Reading a nanobody interface on an aldolase

A lone histidine sits among the charged and hydrophobic side chains of a mostly helical site on the target, an aldolase from unclassified Alphaproteobacteria, or possibly one domain of it. The binder is a 114-residue nanobody. None of these designs has been made or assayed, so every structure and binding effect is a prediction.

Target sequence: MNGFTRRERAFEAKFLHDEELKFRINTKRNHLFGLWAAGLLGYKSEKAERYIAEVILADCQKTHEDDVLHKVLRDLKAAKIKISEHRIRKELGKCWEAACEMVMNDKEL

Starting binder: DVQLQESGGGLVQAGGSLRLSCAASGSNLSFVAQGWWRQAPGKEREFVARIIAKVYIHLADSVKGRFTISIDSAENTLALQMNRLKPEDTAVYYCFAEKFSRYWGQGTQVTVSS

Co-folded model of the target and the binder:
Amino acid sequence: MNGFTRRERAFEAKFLHDEELKFRINTKRNHLFGLWAAGLLGYKSEKAERYIAEVILADCQKTHEDDVLHKVLRDLKAAKIKISEHRIRKELGKCWEAACEMVMNDKEL
Amino acid sequence: DVQLQESGGGLVQAGGSLRLSCAASGSNLSFVAQGWWRQAPGKEREFVARIIAKVYIHLADSVKGRFTISIDSAENTLALQMNRLKPEDTAVYYCFAEKFSRYWGQGTQVTVSS
Repeated sequence: MNGFTRRERAFEAKFLHDEELKFRINTKRNHLFGLWAAGLLGYKSEKAERYIAEVILADCQKTHEDDVLHKVLRDLKAAKIKISEHRIRKELGKCWEAACEMVMNDKEL
Repeated sequence: DVQLQESGGGLVQAGGSLRLSCAASGSNLSFVAQGWWRQAPGKEREFVARIIAKVYIHLADSVKGRFTISIDSAENTLALQMNRLKPEDTAVYYCFAEKFSRYWGQGTQVTVSS
């Protein structure tokens, strides 16, 4: 009944076989996720950008697939921000979907 | 609006060195990724090096141990130091920088003679 569009199927095939695409999507996801978390932490300007860099690096330097989630969870808890782990995981998923869409709409990869 | 300009290309003998630079101009120069790709005649564009969040470095296997990527954050200038160059390194080298969009330079020719 439901099927993928031609663009969506082509994107998924390319994603599985293209390490550059994987890096772009993951980096963009972590950029968006770090931006969201920086907002909750009240970080502005240079402090927000430094925090975003920390989130991106958490994924680059570790092999554990939840490293970004765990970093953000720890930071929000340390700052006494009241938010559930479930909500944080949901936001990470939204960031992944947004990252995929942004990369799919980029005219040059 | 961002513009990138490469410099430092040229002709060098095998075993020699070159240093490429990429200057960024415009507004909103807070990039999350910067790096280099290259394209030899008749071949597809090939990844060379990137630096993510000004700290995390990824090099293509073919250039590990020979190439070094760096950023001068005060000047917003990306550099690629290329040592022990081989004829197969001959290509047009393009810098890129990315935030939400990816920007490319015009390219600089590197030619390595045997």

Numbering is sequential along each chain. Each trial makes substitutions in the binder and is compared with the parent sequence, the best design so far.

Q: Glu98, in the binder's CDR3 loop, forms salt bridges with target Arg24 and Lys28. What does Glu98Tyr do?

A: Predicted binding is reduced, and the model cannot place the binder reliably. A neutral ring probably cannot replace an acid between two positive charges.

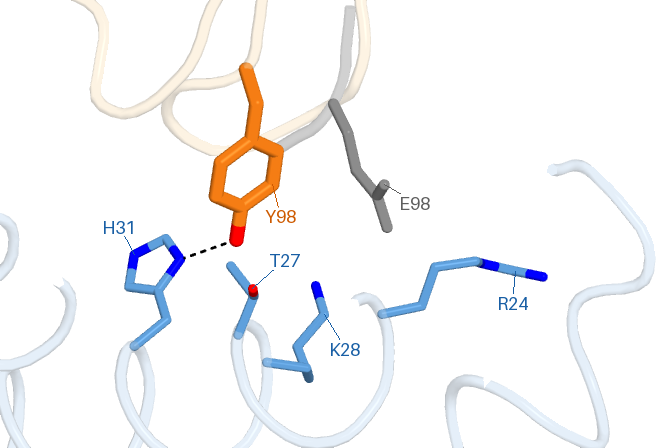
Glu98Tyr near target Arg24, Thr27, Lys28 and His31, with the old side chain gray, the new one orange and target residues blue. Each close-up shows one of several predicted models, with close polar atoms joined by dashes; the text counts only contacts that most of the models share.

Q: Arg50 in CDR2 pairs with target Glu20 and rests against target Phe23. How does Arg50Pro fare?

A: It is far inferior by the score, with an uncertain binding position. Proline removes the charge and may also distort the backbone.

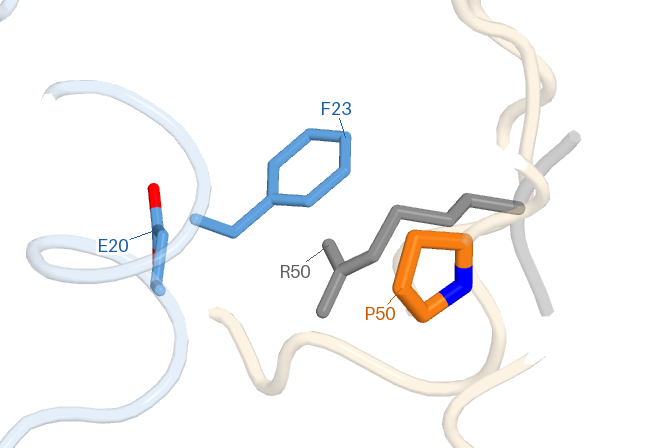
Arg50Pro with target Glu20 and Phe23.

Q: Binder Ala53 in CDR2 meets target Ala53 and Leu57. What follows from Ala53Phe/Glu98Tyr, which also replaces the acid facing target Arg24 and Lys28?

A: Predicted binding is greatly reduced, and no dependable arrangement emerges. The drop exceeds that of Glu98Tyr alone, suggesting that phenylalanine crowds the target helix.

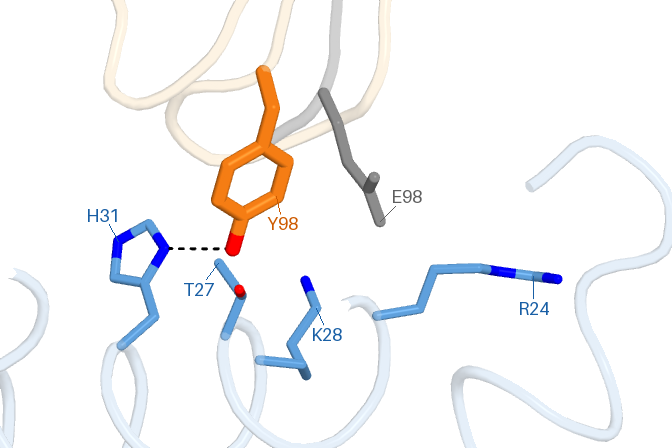
Glu98Tyr with target Arg24, Thr27, Lys28 and His31.

Q: Val32 in CDR1 lies against target His31 and Ile56. What about Val32Tyr?

A: Predicted binding is essentially unchanged. Tyrosine keeps both contacts, reaches target Ile52 and hydrogen-bonds to target Glu49, so added contacts need not bring a gain. The parent sequence is still the starting design.

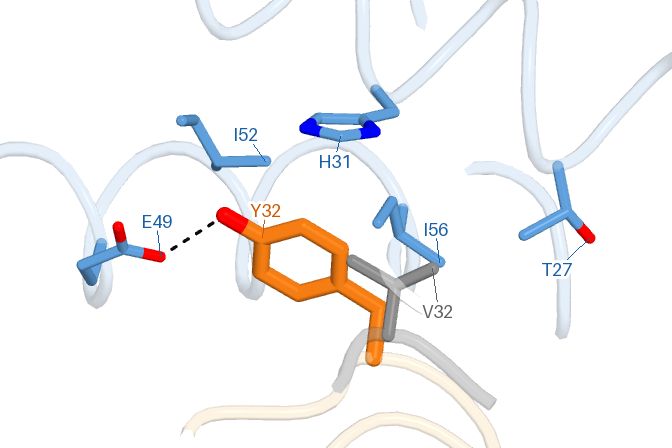
Val32Tyr with target His31, Glu49, Ile52 and Ile56.

Q: What happens when Glu98Val replaces the partner of target Arg24 and Lys28 with a small hydrophobic residue?

A: Predicted binding is sharply reduced, and the binder's placement is doubtful. With valine and tyrosine both losing ground, the missing charge is a likelier cause than bulk.

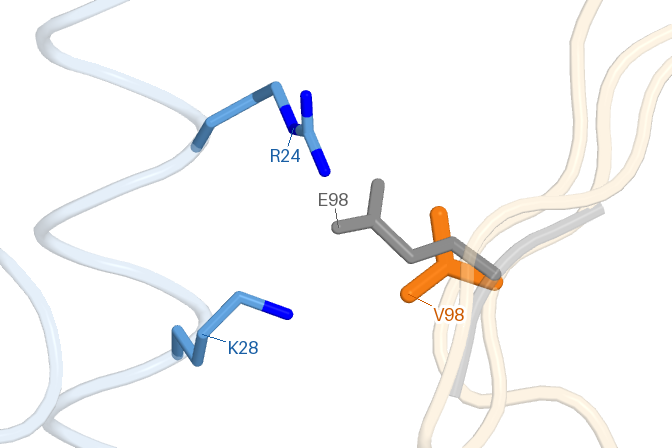
Glu98Val laid onto the earlier design's pose, with target Arg24 and Lys28.

Q: Val32 touches target His31 and Ile56, and His58 in CDR2 touches target Phe23. How does Val32Ile/His58Gln compare?

A: Predicted binding is greatly improved, and this becomes the parent sequence. Both new residues keep the old partners. Elsewhere, binder Arg45 gains packing and a backbone hydrogen bond with target Leu109, and binder Tyr56 reaches target Leu57. Isoleucine may fill its hydrophobic patch better, but neither substitution can be credited separately.

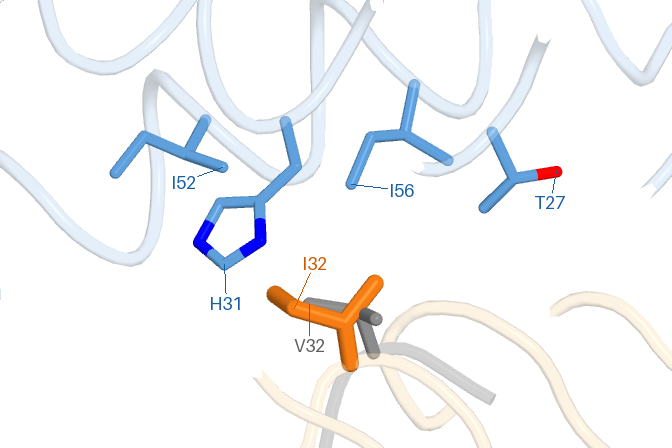
Val32Ile with target Thr27, His31, Ile52 and Ile56.

Q: Tyr56 in CDR2 now covers target Leu57, Cys60 and Gln61 and hydrogen-bonds to the Cys60 backbone. Phe100 in CDR3 contacts target His31, Leu32, Leu35 and Met102, while its backbone bonds to target Lys28. What does Tyr56Phe/Phe100Leu do?

A: The pair is far inferior by the score. Phe56 loses the hydrogen bond and target Leu57, and Leu100 keeps only target Lys28 and His31. Either loss could contribute.

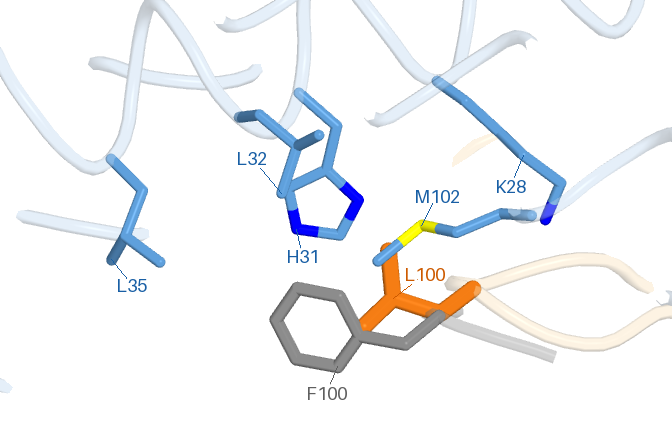
Phe100Leu with target Lys28, His31, Leu32, Leu35 and Met102.

Q: Glu98 in this parent sequence pairs with target Lys28, near target Asp106. What comes of changing it along with those two rings, in Tyr56Leu/Glu98Asp/Phe100Trp?

A: Predicted binding is strongly reduced. Trp100 retains the phenylalanine's contacts, but Leu56 lacks the hydrogen bond and Asp98 finds no stable partner. Those two losses are the likelier causes.

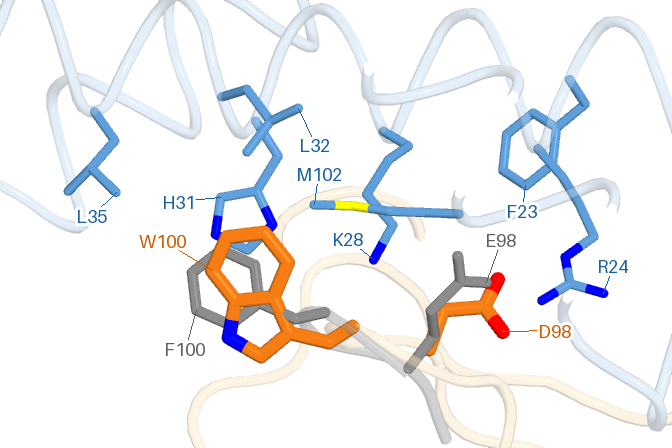
Phe100Trp and Glu98Asp with target Arg24, Lys28, His31, Leu32 and Met102.

Q: Tyr56Leu/Glu98Asp changes only the residues bonded to target Cys60 and Lys28. What is the result?

A: Again the variant is far inferior by the score, so tryptophan is not needed to explain the previous drop. Leu56 touches target Leu57 and Cys60, while Asp98 merely grazes target Phe23. Aspartate appears too short for the salt bridge.

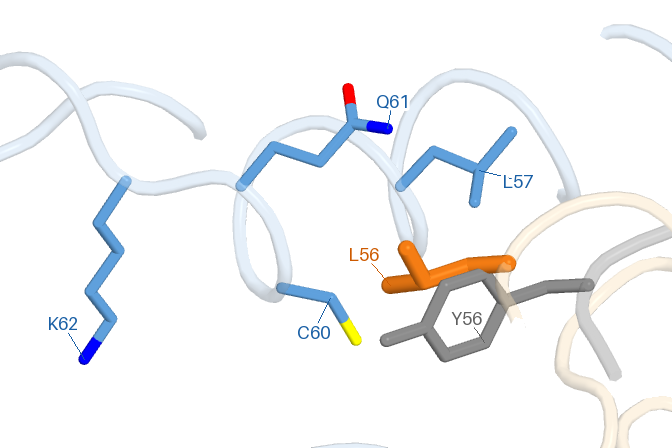
Tyr56Leu with target Leu57, Cys60, Gln61 and Lys62.

Q: Gln58 touches target Phe23, Phe100 occupies the patch by target His31 and Leu32, and Ser101 in CDR3 brushes target Lys28 and Asp106. How does Gln58Val/Phe100Tyr/Ser101Tyr fare?

A: Predicted binding is reduced. Val58 and Tyr101 make no lasting contact, and Tyr100 loses target Leu32 and Leu35. Its hydroxyl may suit that hydrophobic patch poorly, though three changes share the result.

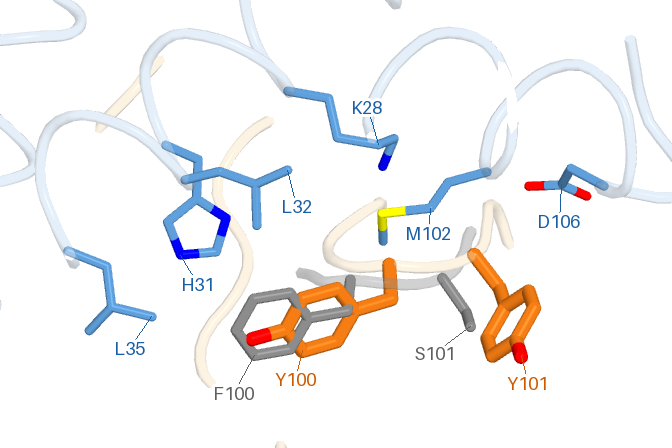
Phe100Tyr and Ser101Tyr with target Lys28, His31, Leu32, Leu35 and Asp106.

Q: Arg102 in CDR3 lies against the like-charged target Arg24, and its backbone bonds to target Asp106. What does Tyr56Ile/Ser101His/Arg102Glu do, also changing the ring at target Cys60 and the serine near target Lys28?

A: Predicted binding is greatly reduced, with no trustworthy model of the complex. Glutamate might complement target Arg24, but target Glu20 and Asp106 could repel it. Losing Tyr56 may also matter.

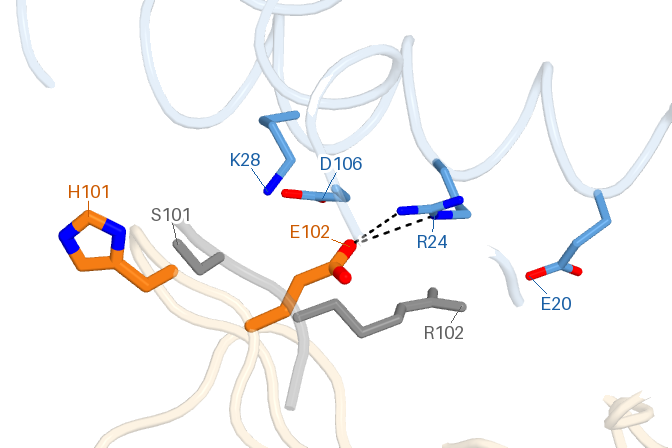
Arg102Glu and Ser101His with target Glu20, Arg24, Lys28 and Asp106.

Q: What does Tyr56Leu do alone, replacing the ring over target Leu57, Cys60 and Gln61?

A: It is inferior by the score. Leucine loses target Gln61 and the hydrogen bond to target Cys60, suggesting that tyrosine's reach and hydroxyl are useful. The drop is smaller than with Tyr56Leu/Glu98Asp, so aspartate carries its own cost there.

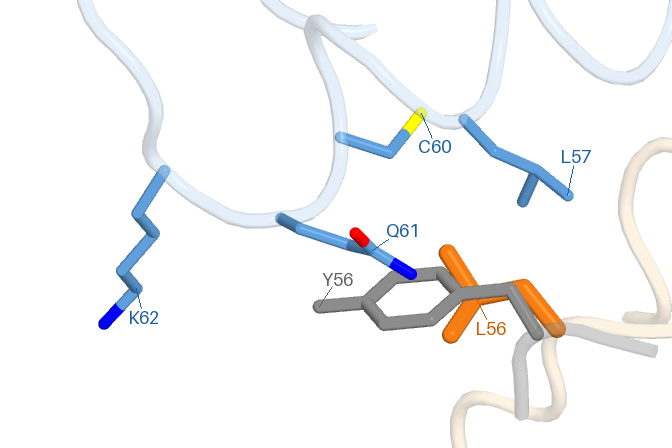
Tyr56Leu with target Leu57, Cys60, Gln61 and Lys62.

Q: Ser30 in CDR1 hydrogen-bonds to target Glu49, Tyr56 bonds to target Cys60, and Arg102 contacts target Arg24 and Asp106. How about Ser30Gly/Tyr56Phe/Arg102Tyr?

A: Predicted binding is reduced. Gly30 hardly reaches target Glu49, and Phe56 keeps its packing without the hydrogen bond. Tyr102 bonds to target Arg24 instead of Asp106, which apparently does not compensate.

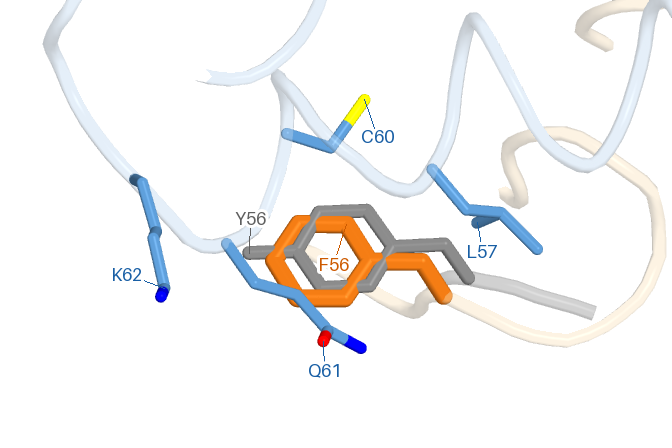
Tyr56Phe with target Leu57, Cys60, Gln61 and Lys62.

Q: Lys99 in CDR3 makes a backbone hydrogen bond to target Lys28. What does Lys99Arg do?

A: Predicted binding is improved, giving a new parent sequence. Arginine lies against target His31 and forms a salt bridge with target Glu49, while binder Ser30 loses its bond to that acid. The longer, flat-ended side chain probably serves both partners at once.

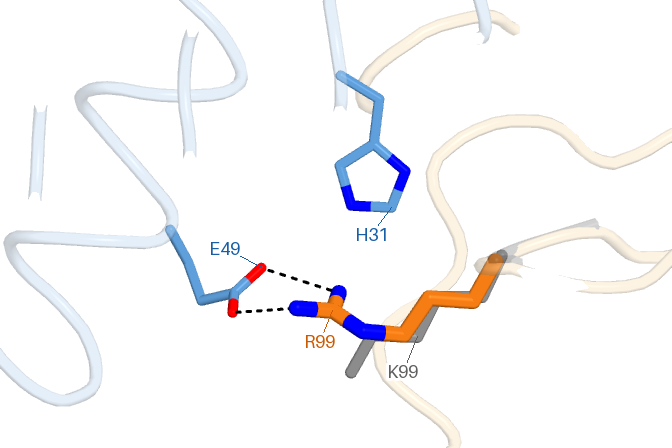
Lys99Arg with target His31 and Glu49.

Q: Binder Ala53 meets target Ala53 and Leu57, and Arg102 contacts target Arg24 and Asp106. What follows from Ala53Ile/Arg102Thr?

A: The variant is inferior by the score. Ile53 adds target Ile56, and Thr102 gains another hydrogen bond to target Asp106 but leaves target Arg24. The contacts do not clearly explain the drop, though crowding at binder position 53 is possible.

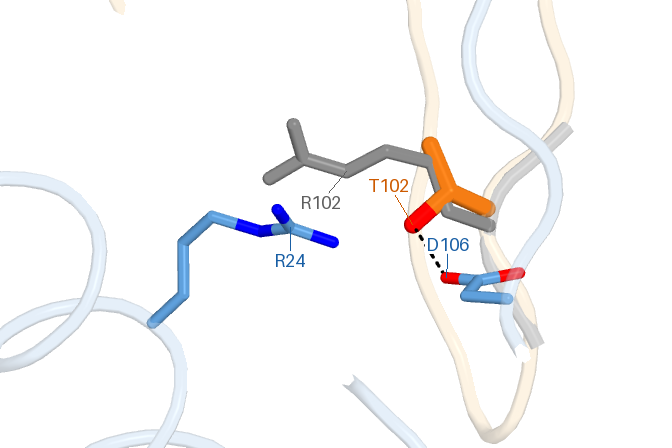
Arg102Thr with target Arg24 and Asp106.

Q: Gln58 touches target Phe23, Glu98 pairs with target Lys28, and Phe100 contacts target His31, Leu32 and Leu35. How does Gln58Ser/Glu98Phe/Phe100Leu compare?

A: Predicted binding is greatly reduced, and the binder cannot be positioned with any certainty. Losing the acid is a likely contributor, as in earlier trials.

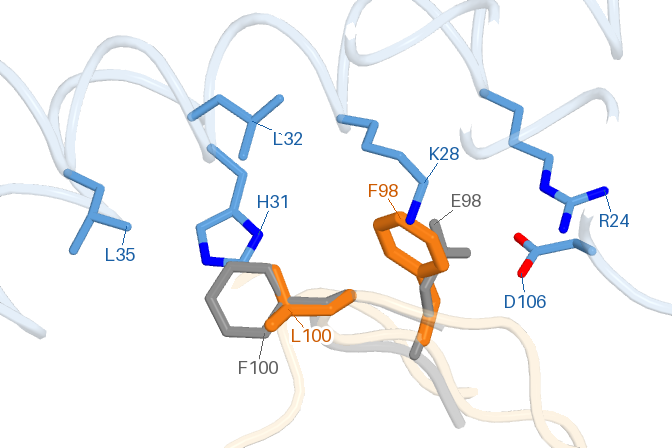
Phe100Leu and Glu98Phe laid onto the earlier design's pose, with target Arg24, Lys28, His31 and Leu32.

Q: Ala33 in CDR1 has no regular partner, Phe100 sits by target His31, Leu32 and Leu35, and Ser101 skims target Lys28 and Asp106. What does Ala33Val/Phe100Trp/Ser101Arg do?

A: It is superior by the score and is carried forward. Val33 reaches target Phe23, Trp100 spreads over target Lys28, His31, Leu32 and Met102, and Arg101 rests against target Asp106. Binder Arg102 regains a salt bridge with target Glu20, while Gln58 leaves target Phe23. Broader packing and complementary charge may both help, but no substitution is isolated.

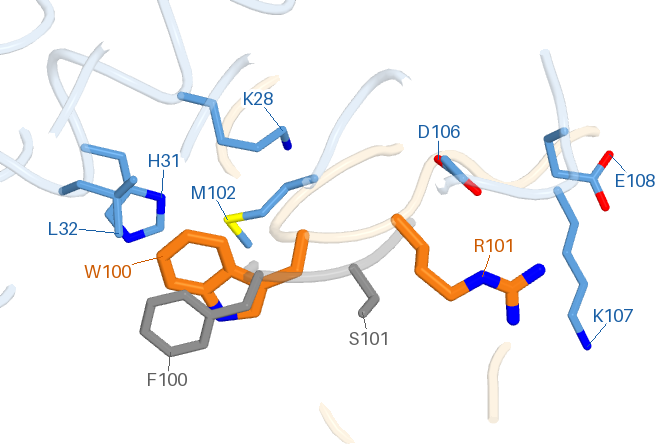
Phe100Trp and Ser101Arg with target Lys28, His31, Leu32, Met102 and Asp106.

This design, Val32Ile/Ala33Val/His58Gln/Lys99Arg/Phe100Trp/Ser101Arg, is the best overall. Its interface is modelled with confidence, and its predicted binding is greatly improved over the start.

Final binder: DVQLQESGGGLVQAGGSLRLSCAASGSNLSFIVQGWWRQAPGKEREFVARIIAKVYIQLADSVKGRFTISIDSAENTLALQMNRLKPEDTAVYYCFAERWRRYWGQGTQVTVSS

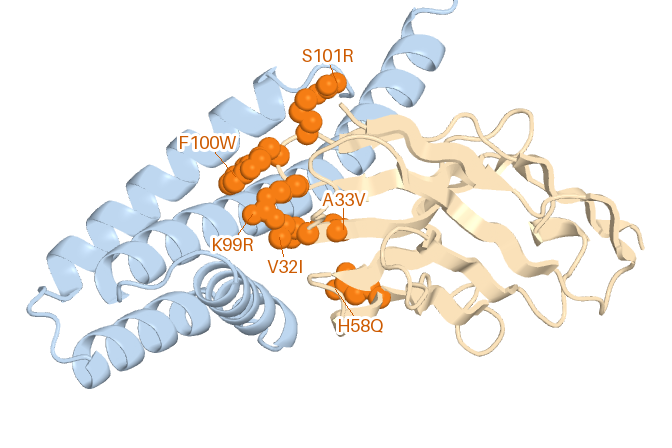
The whole final complex, with the target pale blue, the binder pale orange and side chains that differ from the start as orange spheres.

The predictions favor a binder that matches this target's charges with long side chains: glutamate at 98 for target Arg24 and Lys28, arginine at 50 for target Glu20, and arginine at 99 for target Glu49 and His31. They also favor tyrosine at 56, covering target Leu57 and Gln61 and bonding to the Cys60 backbone.

With less certainty, because the evidence comes from combined substitutions, they favor isoleucine at binder position 32 against target His31 and Ile56, valine at 33 against target Phe23, and glutamine at 58. The same caution applies to tryptophan or phenylalanine at 100 by target His31 and Leu32, and to arginines at 101 and 102 near target Asp106 and Glu20.

They argue against shortening or neutralizing Glu98, placing proline at 50, replacing Tyr56, and probably enlarging binder Ala53.